# Minibinder design review: an allene oxide cyclase barrel-like domain

The target is an allene oxide cyclase barrel-like domain-containing protein from Gammaproteobacteria.

Target sequence: MACVILLGASTASVADSIKSKTLLTIADAKTSPAVALDLGEPGDTIGDQWLFDQPLLDAERNKIGNDSGVCTRTMVGNSSQYRWTLTLINGTIEVAGREFDQGSSAIGIVGGTGEYQHISGELISFKNSDGTYTNSYLYSGKYHQHKTASGC

Starting binder: DAFIELLEQADAADPEVRRGIIRNVILLAQRRNRRNLVRVRIRKLPDNTIEIEVEGRTFRFQVPPEVLALV

All structures and binding effects described here are computed, not measured.

## Hydrophobic contacts with the target's strands

Trial 1 looks at I21P, which is predicted to impair binding severely. Ile21, in the binder's second helix, rests against the target's Leu24, and the proline variant has no reliable docked arrangement. Proline lacks a backbone NH, so it probably disturbs the helix as well as removing that packing.

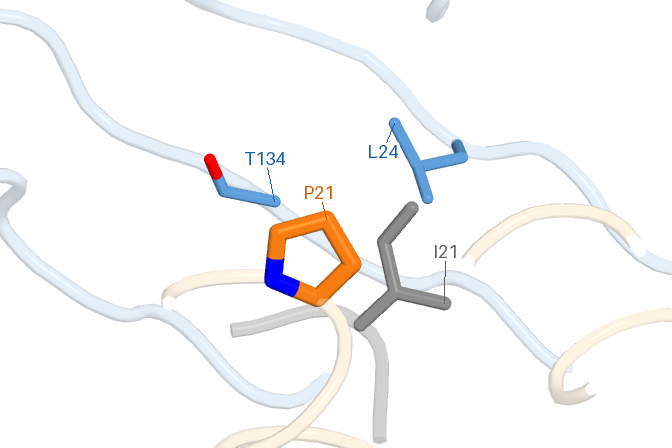
I21P beside target Leu24 and Thr134, with the old side chain in gray, the new one in orange and target residues in blue. Only one of the repeated predictions is pictured each time, with dashes for its possible hydrogen bonds; the text goes by what most predictions agree on, which may be fewer bonds.

In trial 2, per the model, L28R probably weakens recognition of the target greatly. Leu28, also in the second helix, lies across target Glu122, Ile124, Ser136 and Leu138. With arginine, the binder cannot be placed confidently. A long, charged side chain seems ill suited to this partly hydrophobic patch, despite the nearby glutamate.

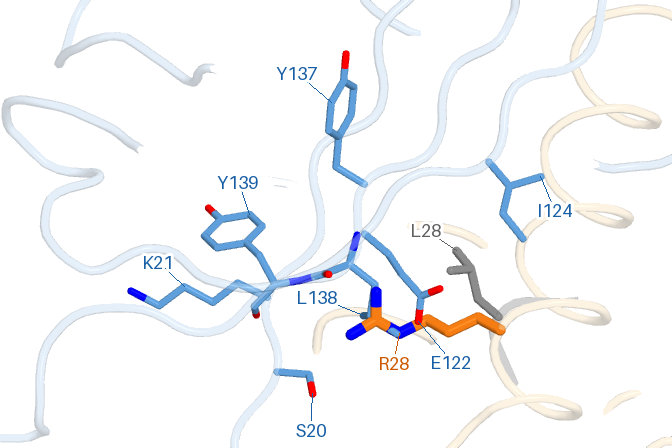
L28R laid onto the earlier design's pose, near target Glu122, Ile124 and Leu138.

Trial 3, F3I, renders the binder less potent in the prediction. Phe3, in the first helix, packs against target Leu138, and the isoleucine variant's placement is uncertain. Isoleucine is hydrophobic too, but may lack the ring's reach.

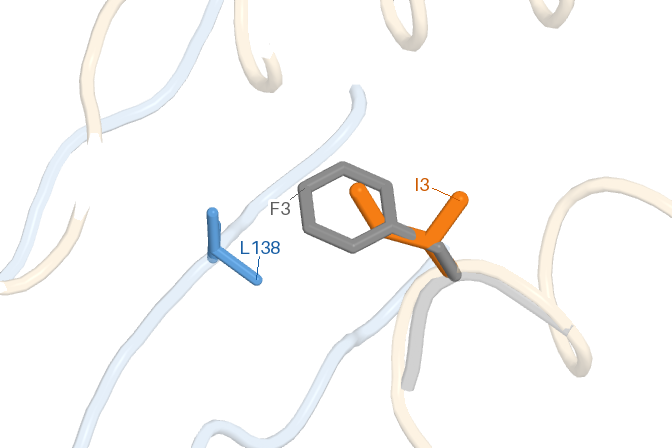
F3I laid onto the earlier design's pose, near target Leu138.

In trial 4, L28F gives a predicted binder about equivalent to the best design so far, still the starting sequence. Phenylalanine keeps leucine's contacts and adds target Leu123. The patch apparently accepts a larger hydrophobic group without rewarding it, and Leu28 stays.

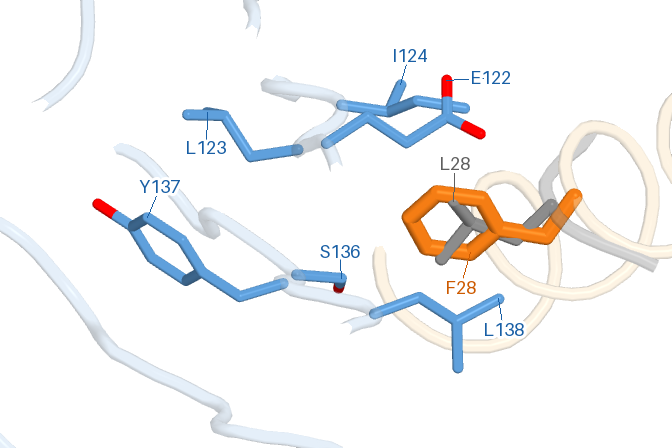
L28F among target Glu122, Leu123, Ile124, Ser136 and Leu138.

## The Phe126 and Leu138 sides of the site

Trial 5 is R23H, and the predicted call is enhanced binding. Arg23, in the second helix, hydrogen-bonds to the backbone of target Ser125 and leans on Phe126. Histidine gives up the bond but keeps the packing, while binder Glu5 gains contact with target Thr22. A compact ring may suit Phe126 better than a flexible chain, though the contacts do not settle the cause. R23H is carried forward.

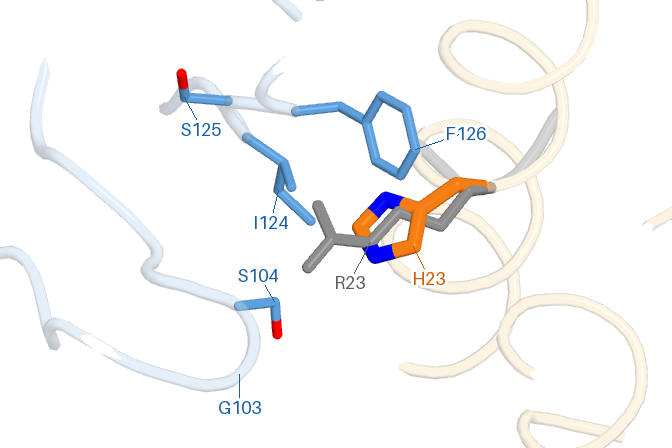
R23H beside target Ser125 and Phe126.

In trial 6, F3G reduces this binder's predicted binding. Glycine removes the side chain that meets target Leu138 and tends to loosen helices, and no dependable complex emerges. Together with F3I, this suggests that the position benefits from a large side chain.

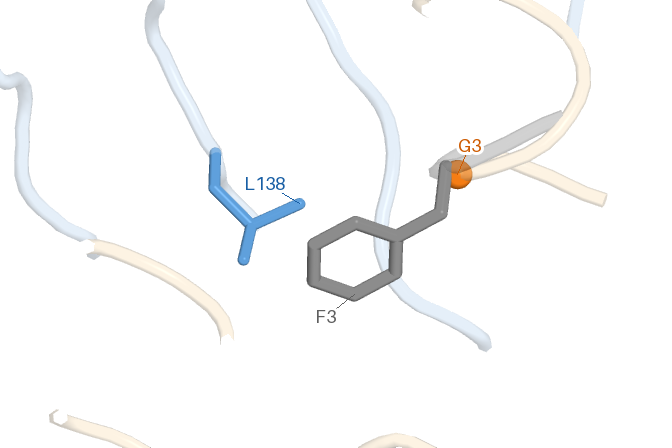
F3G laid onto the earlier design's pose, near target Leu138.

## Around Glu122 and the central strands

Trial 7 looks at L28E, which impairs modelled binding. Glutamate still touches target Leu138, but loses Ile124 and brings a negative charge close to Glu122. Binder Phe3 loses Leu138, Leu27 loses Ile124, and Arg32 loses its salt bridge to Glu122. A new hydrogen bond from binder His23 to target Ser104 evidently does not compensate. With both charges disfavored and phenylalanine tolerated, position 28 appears to need hydrophobic packing.

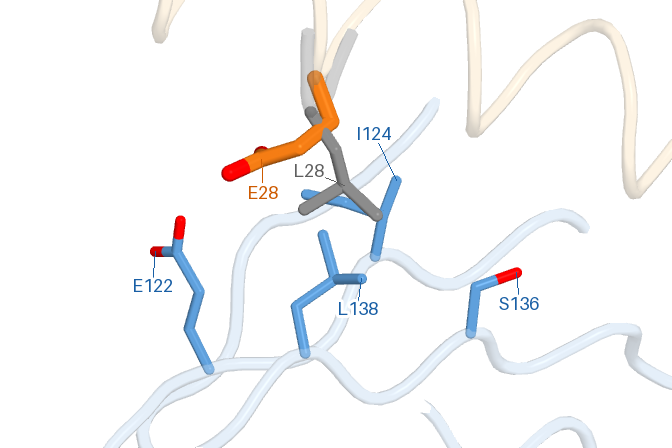
L28E among target Glu122, Ile124, Ser136 and Leu138.

In trial 8, the model indicates that R31Y probably impairs recognition. Arg31, in the second helix, forms a salt bridge with target Glu122, which tyrosine only grazes. Losing the charge pair is the likely cost.

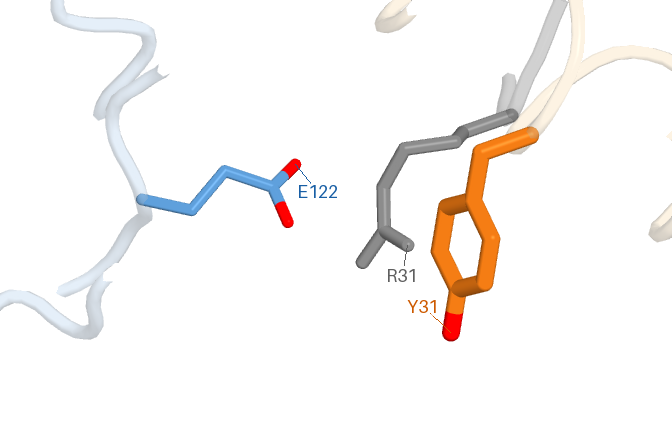
R31Y beside target Glu122.

Trial 9, G20W, is expected to render the binder less potent. Gly20, in the second helix, makes only glancing contact with target Phe126 and Thr134, and the tryptophan variant has no well-defined docking. The helix probably passes too close to the target here to fit so large a ring.

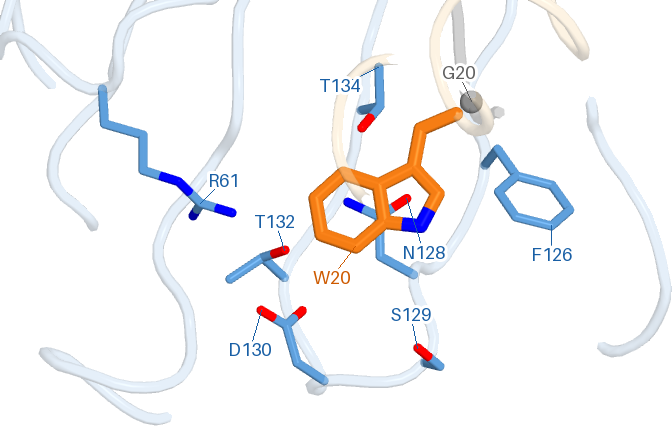
G20W near target Phe126, Asn128 and Thr134.

In trial 10, R32E leaves predicted binding about level with the best design so far. Glutamate loses Arg32's salt bridge to target Glu122 but keeps its packing on Leu138, and binder Leu28 regains contact with target Ser136. This bridge therefore seems more dispensable than that of neighboring Arg31. The mutation is not kept.

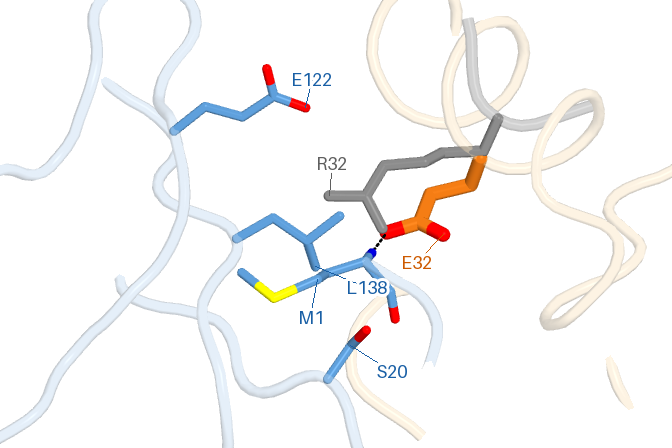
R32E near target Glu122 and Leu138.

For trial 11, N24H, the prediction is sharply reduced binding. Asn24, in the middle of the second helix, hydrogen-bonds to target Ser136 and to the backbone of Ile124 and Thr134, while packing against Ile124 and Ser136. The histidine variant finds no convincing placement. Asparagine's small amide both donates and accepts hydrogen bonds, in a geometry the bulkier ring probably cannot reproduce.

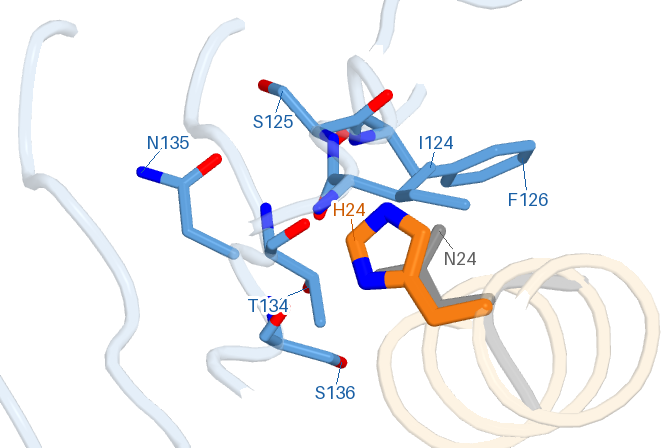
N24H laid onto the earlier design's pose, near target Ile124, Thr134 and Ser136.

## Thr22 and the loops around Arg61 and Ser129

In trial 12, V17I boosts computed binding. Val17, early in the second helix, contacts target Ile26. Isoleucine keeps that contact and also reaches Arg61, so its extra carbon may fill a small gap. V17I joins R23H in the best design so far.

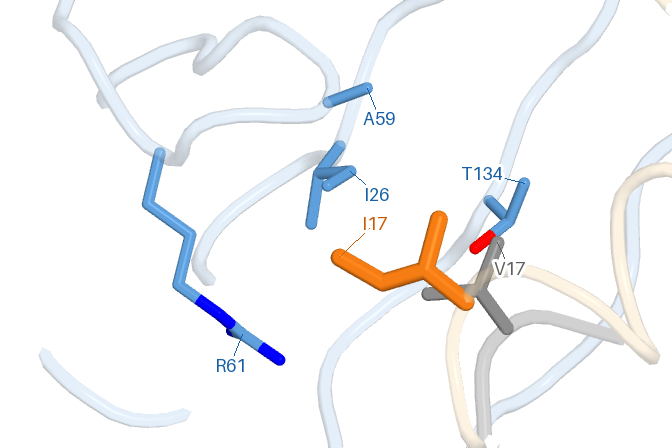
V17I near target Ile26 and Arg61.

Trial 13 looks at L6M, which is predicted to improve binding greatly. Leu6, in the first helix, packs against target Thr22, and methionine has the same partner, but the binder shifts on the target. The flexible, unbranched side chain may let it settle more favorably; the contacts alone do not explain the size of the gain. L6M is carried forward.

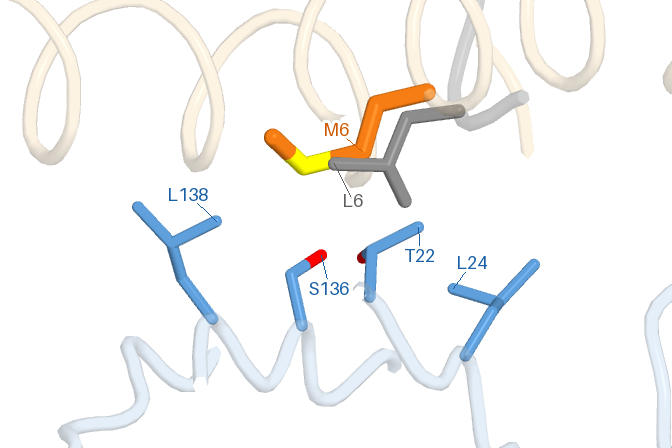
L6M near target Thr22, Leu24 and Leu138.

In trial 14, per the model, E16K probably leaves recognition intact. Glu16, at the start of the second helix, packs against target Asn128 and Ser129 and hydrogen-bonds to Ser129's side chain and backbone. Lysine trades these contacts for a salt bridge with Asp130, while approaching the like-charged Arg61. The effects may cancel, and Glu16 stays.

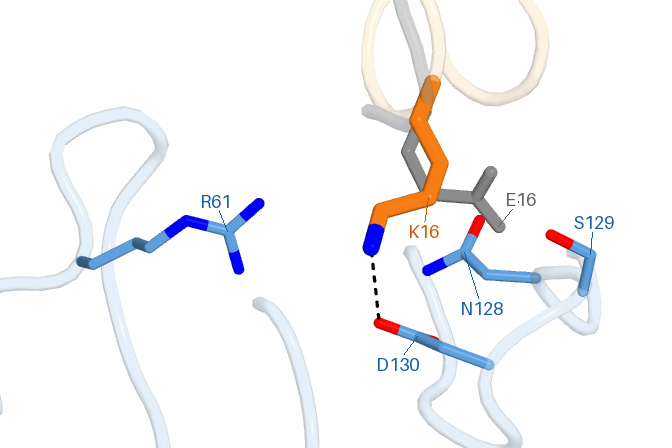
E16K among target Arg61, Asn128, Ser129 and Asp130.

Trial 15, I17V, renders the binder neither more nor less potent in the prediction. Returning to valine drops the contact with target Arg61 and keeps Ile26. Isoleucine's earlier advantage thus does not show with Met6 present, perhaps because of the shifted pose. Ile17 is retained.

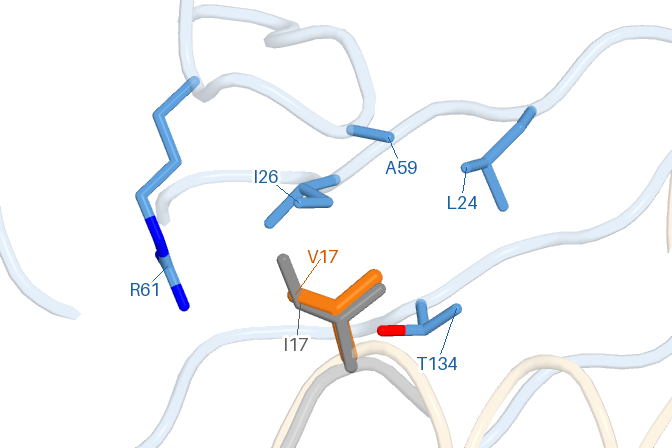
I17V near target Ile26 and Arg61.

In trial 16, E16D yields a predicted binder on a par with the best design so far. The shorter aspartate only brushes target Asn128 and Ser129 and loses the hydrogen bonds. Since lysine also gives them up without clear cost, they probably contribute little. The mutation is not kept.

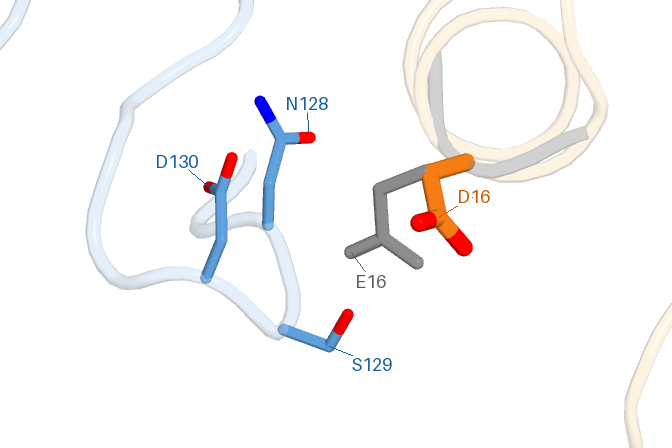
E16D near target Asn128, Ser129 and Asp130.

## What the target wants from a binder

The best design overall carries L6M, V17I and R23H. It is predicted to bind far better than the start, with a confidently modelled interface.

Final binder: DAFIEMLEQADAADPEIRRGIIHNVILLAQRRNRRNLVRVRIRKLPDNTIEIEVEGRTFRFQVPPEVLALV

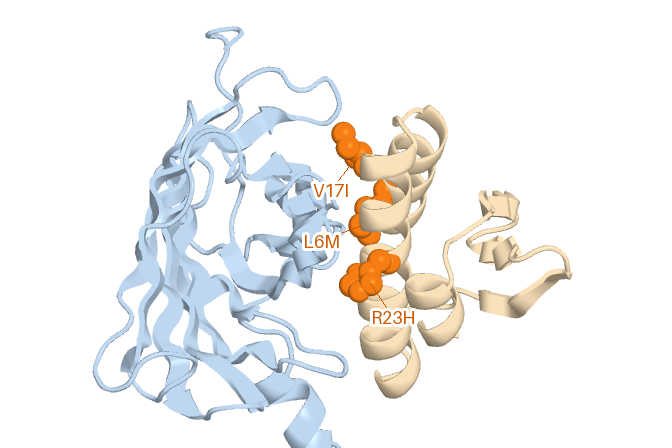
The whole final complex, with the target in pale blue, the binder in pale orange and the side chains that differ from the start as orange spheres.

The predictions favor an intact second helix lying across the target's strands, anchored by binder Asn24's hydrogen bonds to target Ile124, Thr134 and Ser136. Around that anchor, they favor Ile21 against target Leu24, leucine or phenylalanine at binder position 28 over target Ile124 and Leu138, His23 against target Phe126, and Arg31 paired with target Glu122. In the binder's first helix, they favor Phe3 on target Leu138 and Met6 on target Thr22, the latter giving the largest gain.

Other binder positions appear more forgiving. Position 16 accepts either charge, position 32 tolerates glutamate, and position 17 takes isoleucine or valine once Met6 is present. The predictions argue against proline at 21, tryptophan in place of Gly20, histidine at 24, either charge at 28, tyrosine at 31, and smaller side chains at 3.